# Designing a minibinder against an N-acetyltransferase domain

A surface that mixes aromatic and aliphatic side chains with acidic and polar ones poses a chemical problem: a binder must cover the greasy parts while compensating any polar group it takes out of water. Here that surface belongs to an N-acetyltransferase domain-containing protein from Sphingobacteriaceae.

Target: MIKYRPATAADFELTLQLKAHSIKPYISEIWGWDDAVQLEYHKHDFVAEHMQIILDRHDQEIGLIDKVETRKLIFIKSILIDHSVQRSGIGTKVMNDIIQHALLADKPIELQVFKINIIAKKFYQKLGFIIKGHTALHYQMIYKNGEIV

Starting 83-residue minibinder: SEAERILAEKFNPEELGYLAVFARRSKAGDPKAALQLVNFVVIHGLVKPPKKKLTPEEAYEEYKRLVREDPKLKAILEAAARQ

Backbone model:
């Protein structure tokens, strides 16, 4: 049903728009939204080699994965699904694909979620992520392969 | 430096990336970025909340006052801008 393709430099504008649409409600509430600031942030945050584009069966770009895998862990910077398809189980499918890879590679998965994003926090908890810490704005969450920390 | 140590202890990389943008644009005179900067540093407990909600222009004046009157915050913002 869904497919993945590697991102390239040509995806700069696509990924800017996907990230902006997803995070704008939270950023607006926390410190305020400004398109120029978001563009400047994206210029430094965008690393195509860390990103995959999520495609539907018609090859429409419906989301992105932005993650870094090291020898010791997988860090998810962003998983974003276009609003028009969010209630279709795509987020769960994407996360299960990442979890399956992590289990085979024997690596934990780490991510963070805005504290005000209650829906995302509950989503990750249902997948087996637990809270390992927090900052002023984010919960820091981890998924481990059944190990007790 | 002490400022760099505080940045690393207090902020995750995403937060530091935004603070860097806010700091650079505020130094360049952008009132909207100054408002974001003031909100950001208030949220993280680096300054006390203002008594009223600020316009961008009022936030730019507050930013200038903070940089002038709080050397520790000035050092933090300068270190962030180099990120």
């Amino acid at each position: 049903m869904i497919k993945y393709r590697p991102a390239t430099a040509a995806d700069f504008e696509l990924t800017l728009q996907l990230k902006a649409h997803s995070i704008k409600p939270y950023i607006s509430e926390i410190w305020g939204w400004d398109d120029a600031v978001q563009l400047e942030y994206h210029k430094h945050d965008f690393v195509a080699e860390h990103m995959q584009i999520i495609l539907d069966r018609h090859d429409q770009e419906i989301g992105l994965i932005d993650k870094v895998e090291t020898r010791k862990l997988i860090f998810i910077k962003s998983i974003l699904i276009d609003h028009s398809v969010q209630r279709s189980g795509i987020g769960t499918k994407v996360m299960n694909d990442i979890i399956q890879h992590a289990l085979l590679a024997d690596k934990p998965i780490e991510l963070q979620v805005f504290k005000i994003n209650i829906i995302a926090k509950k989503f990750y908890q249902k997948l087996g992520f637990i809270i390992k810490g927090h900052t002023a704005l984010h919960y820091q969450m981890i998924y481990k392969n059944g190990e007790i920390v | 430096s002490e400022a760099e140590r505080i940045l690393a202890e207090k902020f995750n990389p995403e937060e530091l990336g935004y603070l860097a943008v806010f700091a650079r644009r505020s130094k360049a005179g952008d009132p909207k970025a100054a408002l974001q900067l003031v909100n950001f540093v208030v949220i993280h407990g680096l300054v006390k909340p203002p008594k009223k909600k600020l316009t961008p222009e009022e936030a730019y004046e507050e930013y200038k006052r903070l940089v002038r009157e709080d050397p520790k915050l000035k050092a933090i913002l300068e270190a962030a801008a180099r990120q």

All structures are computer models, and the binding effects are predicted from them rather than measured. Each mutant is made from, and compared with, the best design so far, called the template.

## 1. E14->N and Q36->K

Binder E14, in helix 2, hydrogen-bonds to target Q112 and H138. Binder Q36, in helix 3, rests on target W31 and G32 and hydrogen-bonds to the G32 backbone. In predicted binding, this mutant is impaired and is dropped.

Neither replacement keeps those hydrogen bonds, although K36 still touches target W31. Either substitution could be responsible.

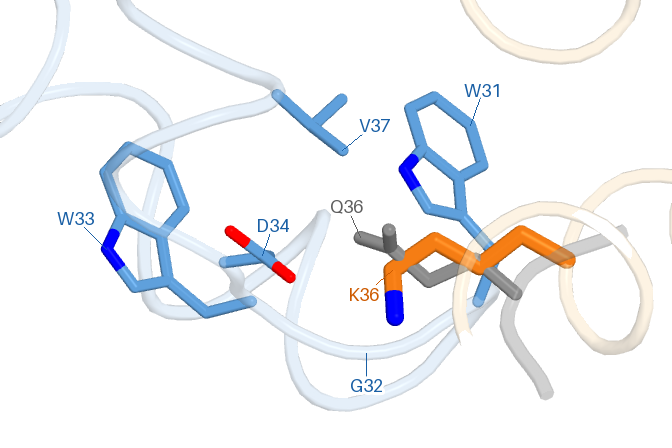
Q36->K near target W31 and G32, with the old side chain gray, the new one orange and target residues blue. In every panel, a dashed line is a polar contact in that particular model; only those that persist from model to model count as bonds in the text.

## 2. Q36->L

Binder Q36, against target W31 and G32, now changes alone. Leucine here is predicted to make a better binder, and this mutant becomes the template.

L36 gives up the backbone hydrogen bond but keeps both neighbors and reaches target V37. Covering this nonpolar patch is probably worth more than a hydrogen bond that water can also supply.

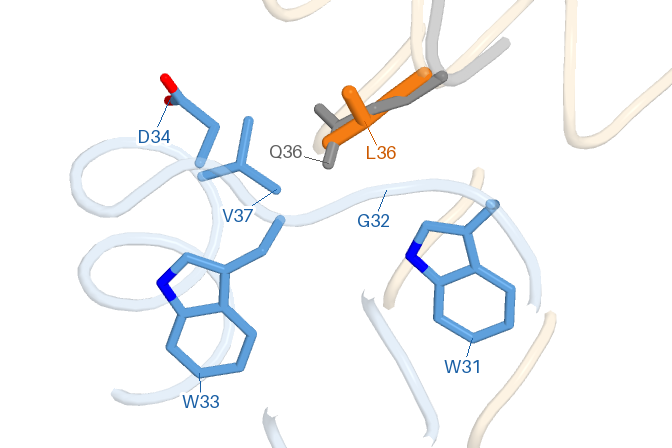
Q36->L near target W31, G32 and V37.

## 3. Y18->K

Binder Y18, in helix 2, nestles among target I27, W31, Q38 and Y41 and hydrogen-bonds to Q38. According to the prediction, the mutant binds far worse than the template, which stays.

K18 keeps the hydrogen bond but no longer packs against target I27 or Q38. A flexible, charged chain is probably a poor substitute for a flat ring between aromatic neighbors.

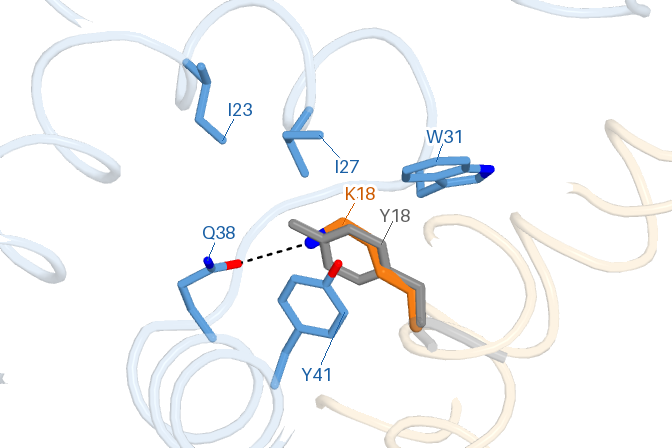
Y18->K among target I27, W31, Q38 and Y41.

## 4. I76->T

Binder I76, in helix 5, has no lasting contact with the target. The mutant's computed binding is about as strong as the template's, so I76 stays.

Threonine also remains off the interface, which likely explains the tie.

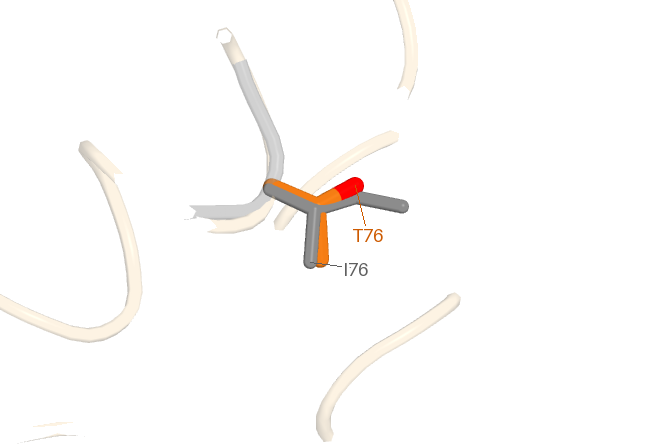
I76->T, with no target residue near enough to draw.

## 5. H44->F and Q83->H

Binder H44, in helix 3, leans on target L137, while the binder's terminal Q83 grazes the target's own H44. Predicted binding is improved, and both substitutions join L36 in the template.

F44 covers target A136 and L137, whereas H83 makes no persistent contact. Binder E15 also gains contacts with target T135 and L137. Phenylalanine suits a nonpolar stretch of loop and is a plausible cause, but neither substitution is tested alone.

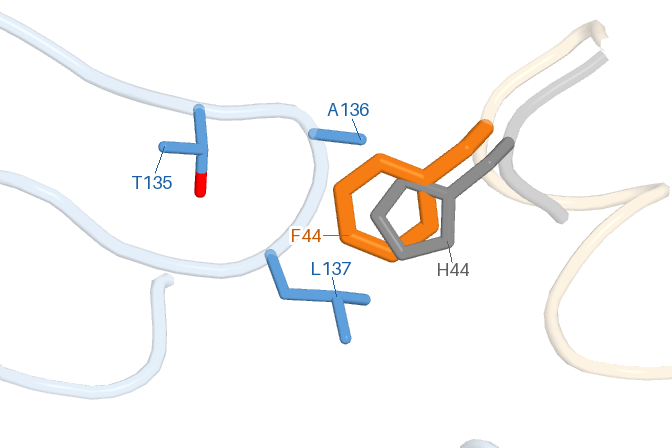
H44->F beside target T135, A136 and L137.

## 6. I43->M

Binder I43, in helix 3, lies against target I30 and L137. Methionine here is predicted to be on par with the template and is not adopted.

M43 touches the same residues, suggesting that either aliphatic shape serves.

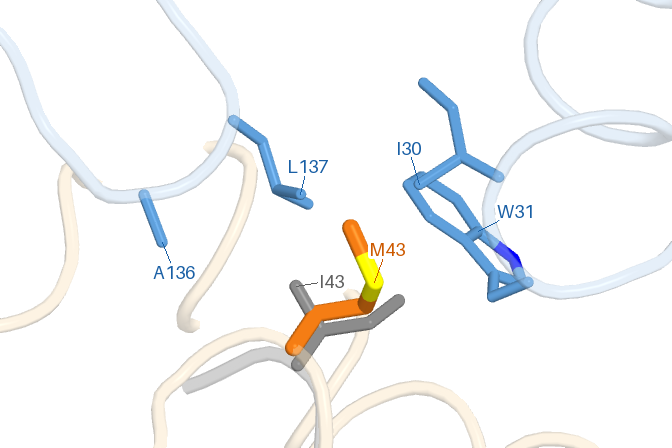
I43->M near target I30 and L137.

## 7. E15->Q

Binder E15, in helix 2, hydrogen-bonds to target T135 and H138 and sits against L137. According to the prediction, this mutant binds worse, so E15 stays.

Q15 only brushes that loop, and binder N12 loses its hydrogen bond to target H138. Since glutamine is nearly the same size, the carboxylate, a stronger hydrogen-bond acceptor, is probably what matters.

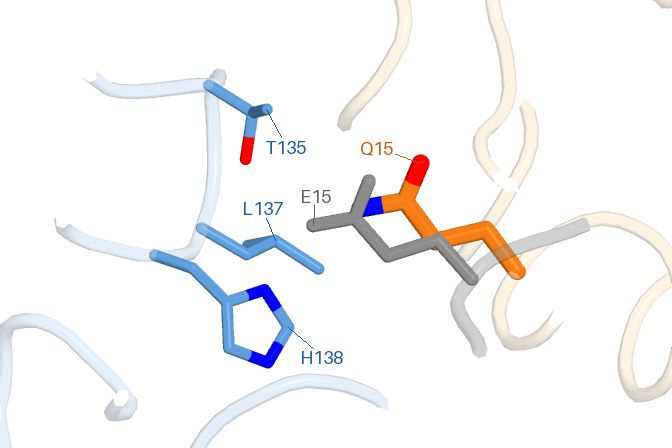
E15->Q beside target T135, L137 and H138.

## 8. F40->M

Binder F40, in helix 3, spans target W31 and L137. Modelled binding is about as strong as in the template, which keeps F40.

M40 contacts only target W31, so nonpolar cover for that tryptophan may be sufficient here.

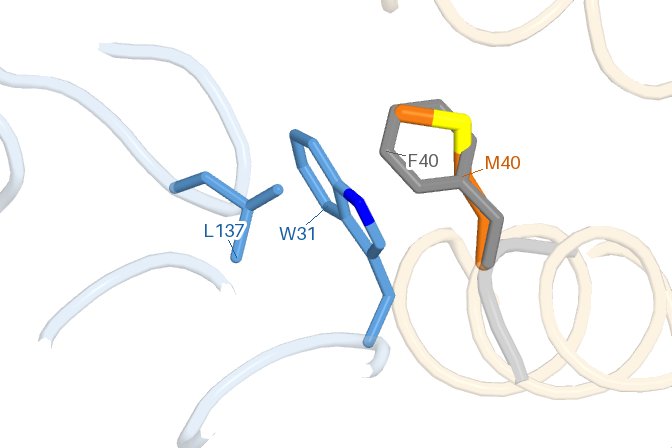
F40->M near target W31 and L137.

## 9. Y18->K

This substitution recurs in the template carrying F44 and H83, where binder Y18 still meets target I27, W31, Q38 and Y41. Predicted binding is severely impaired, and the mutant is discarded.

K18 touches target W31 and Y41, this time without bonding to Q38. The penalty is large with or without that bond, which points toward the missing ring or the added charge.

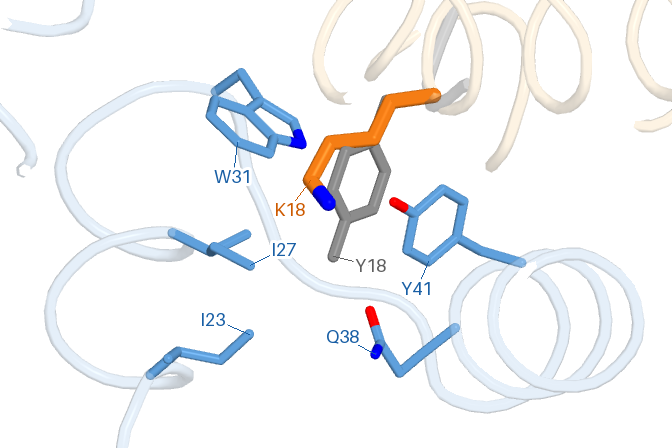
Y18->K among target I27, W31, Q38 and Y41.

## 10. E15->A and Y18->L

Binder E15 hydrogen-bonds to target T135 and H138, while binder Y18 bonds to target Q38 amid I27, W31 and Y41. The pair is predicted to make a far poorer binder, and the template stands.

A15 loses hold of the loop, and L18 retains only target W31 and Y41. Neither side chain can hydrogen-bond, which probably contributes, but their effects cannot be separated.

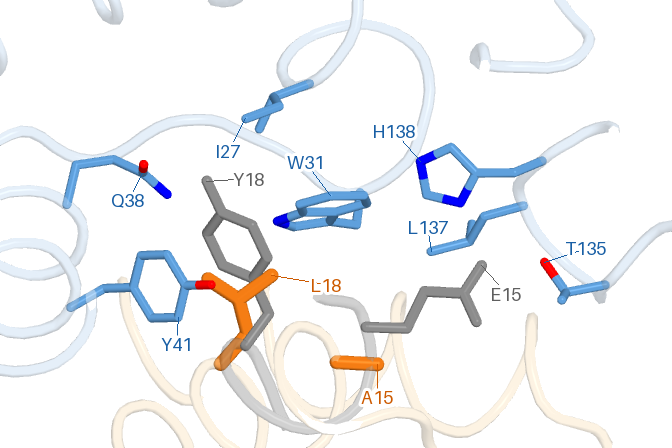
E15->A and Y18->L near target W31, Q38, Y41, T135 and H138.

## 11. P13->E and E14->Q

At the start of binder helix 2, P13 has no stable target contact, and E14 now merely skims target Y41, Q112, F114 and H138. According to the prediction, the mutant binds much like the template and is not kept.

E13 stays clear of the target, and Q14 hydrogen-bonds to target H138. Position 14 appears not to need its charge in this setting.

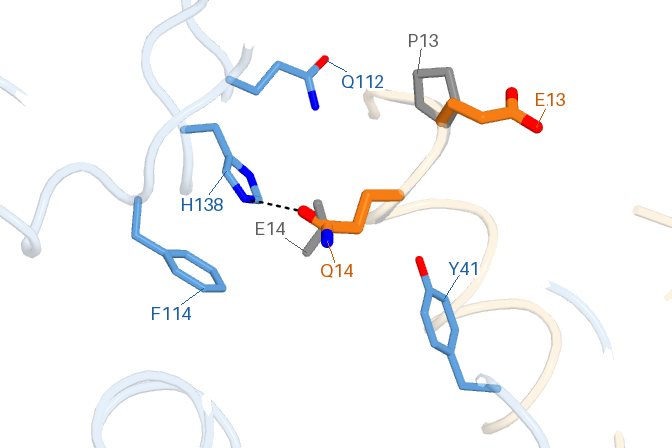
P13->E and E14->Q with target Y41, Q112, F114 and H138.

## 12. K10->I and Y18->H

Binder K10, in helix 1, grazes target T135, and binder Y18 sits among target I27, W31, Q38 and Y41. Computed binding is about as strong as in the template, which is retained.

I10 remains peripheral. H18 loses target I27 but keeps W31, Y41 and the hydrogen bond to Q38. Lysine makes those same contacts in mutant 3, so contacts alone do not explain the difference. A flat aromatic ring is the likely requirement, though I10 could be compensating.

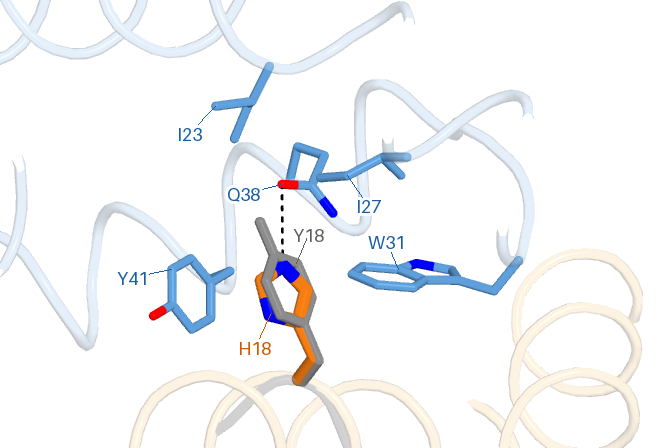
Y18->H among target I27, W31, Q38 and Y41.

## 13. E14->V and E15->K

Binder E14 lightly touches the target around Y41 and H138, while binder E15 engages target T135, L137 and H138. Predicted binding is greatly impaired, and neither substitution is kept.

V14 only skims target Y41. K15 lies on target W31 and L137 and still bonds to H138, but loses T135. This fits a preference for a carboxylate at position 15, although V14 may share the blame.

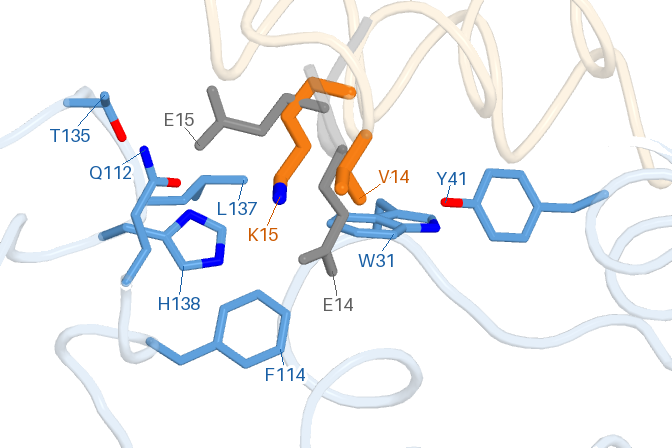
E14->V and E15->K near target W31, Y41, T135, L137 and H138.

## 14. G17->K

Binder G17, in helix 2, scarcely reaches target Y41. Lysine here is expected to bind on par with the template, so glycine stays.

K17 rests on target Y41 and forms a salt bridge with D45, but also approaches the target's positive K77. Attraction and repulsion may cancel.

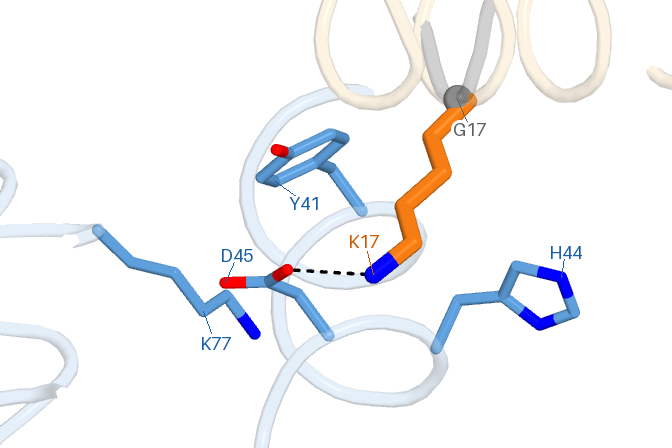
G17->K near target Y41, D45 and K77.

## 15. R24->L and I43->F

Binder R24, in helix 2, forms a salt bridge with target E40, and binder I43 touches target I30 and L137. According to the prediction, the mutant binds far worse and is set aside.

L24 loses the salt bridge. F43 adds target A136, but binder E15 and F40 lose some packing against the same loop. The lost charge pair, crowding by the ring, or both could be responsible.

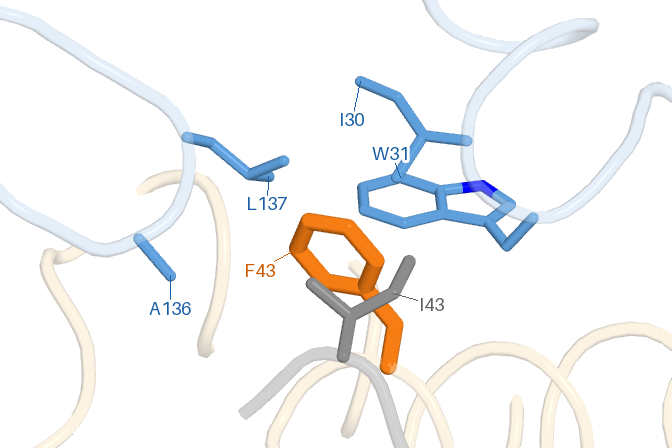
I43->F near target I30, A136 and L137.

## 16. V21->I and F44->W

Binder V21, in helix 2, contacts target V37, E40 and Y41, while binder F44 covers target A136 and L137. Modelled binding is about as strong as in the template, which is unchanged.

Both larger residues keep the same partners, so the extra bulk seems to add little.

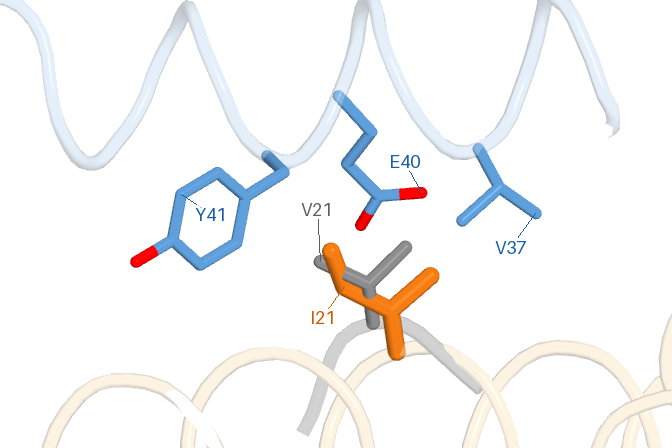
V21->I against target V37, E40 and Y41.

## 17. A81->M

Binder A81, in helix 5, makes no sustained target contact. Predicted binding is essentially unchanged, and alanine stays.

M81 also lies away from the interface, presumably leaving it little influence.

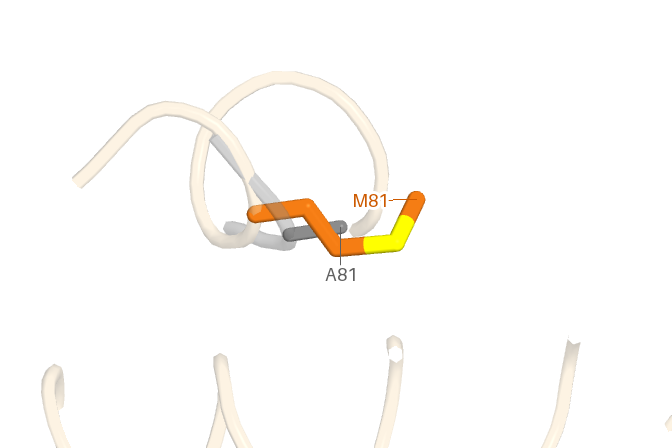
A81->M, with no target residue near enough to draw.

## What this target wants from a binder

The best design is mutant 5, carrying Q36->L, H44->F and Q83->H. It is predicted to bind far better than the start, with a confidently modelled interface.

Final sequence: SEAERILAEKFNPEELGYLAVFARRSKAGDPKAALLLVNFVVIFGLVKPPKKKLTPEEAYEEYKRLVREDPKLKAILEAAARH

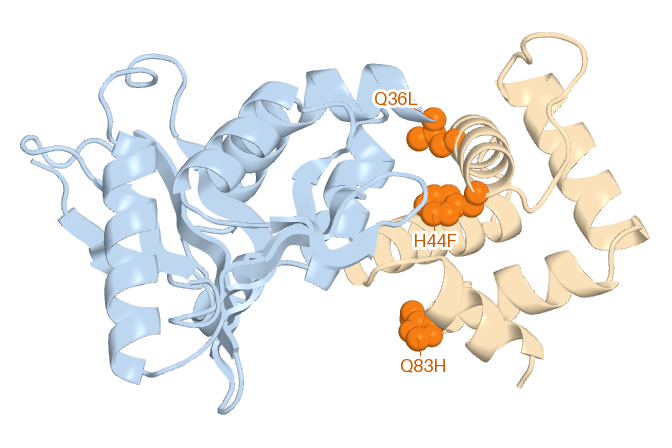
The final complex, with the target pale blue, the binder pale orange and the substituted side chains as orange spheres.

On binder helix 3, the predictions favor a nonpolar face. L36 covers target W31, G32 and V37, while binder positions 40 and 43 extend that cover toward target I30 and L137, and each accepts methionine. A hydrophobic aromatic at 44 appears to suit target A136 and L137.

On binder helix 2, they favor a carboxylate at 15 for target T135 and H138, and a hydrogen-bonding aromatic ring at 18 for target W31, Q38 and Y41. Binder V21 and F22 add nonpolar contact, and R24 and R25 pair with target E40. Just before this helix, binder N12 bonds to target Q112 and H138. None of these supporting residues is tested alone.

The predictions disfavor lysine at 18 and removing the acid at 15. They also warn against E14->N with Q36->K, and R24->L with I43->F, though only as pairs. The substitutions in helix 5, away from the target, offer no predicted gain.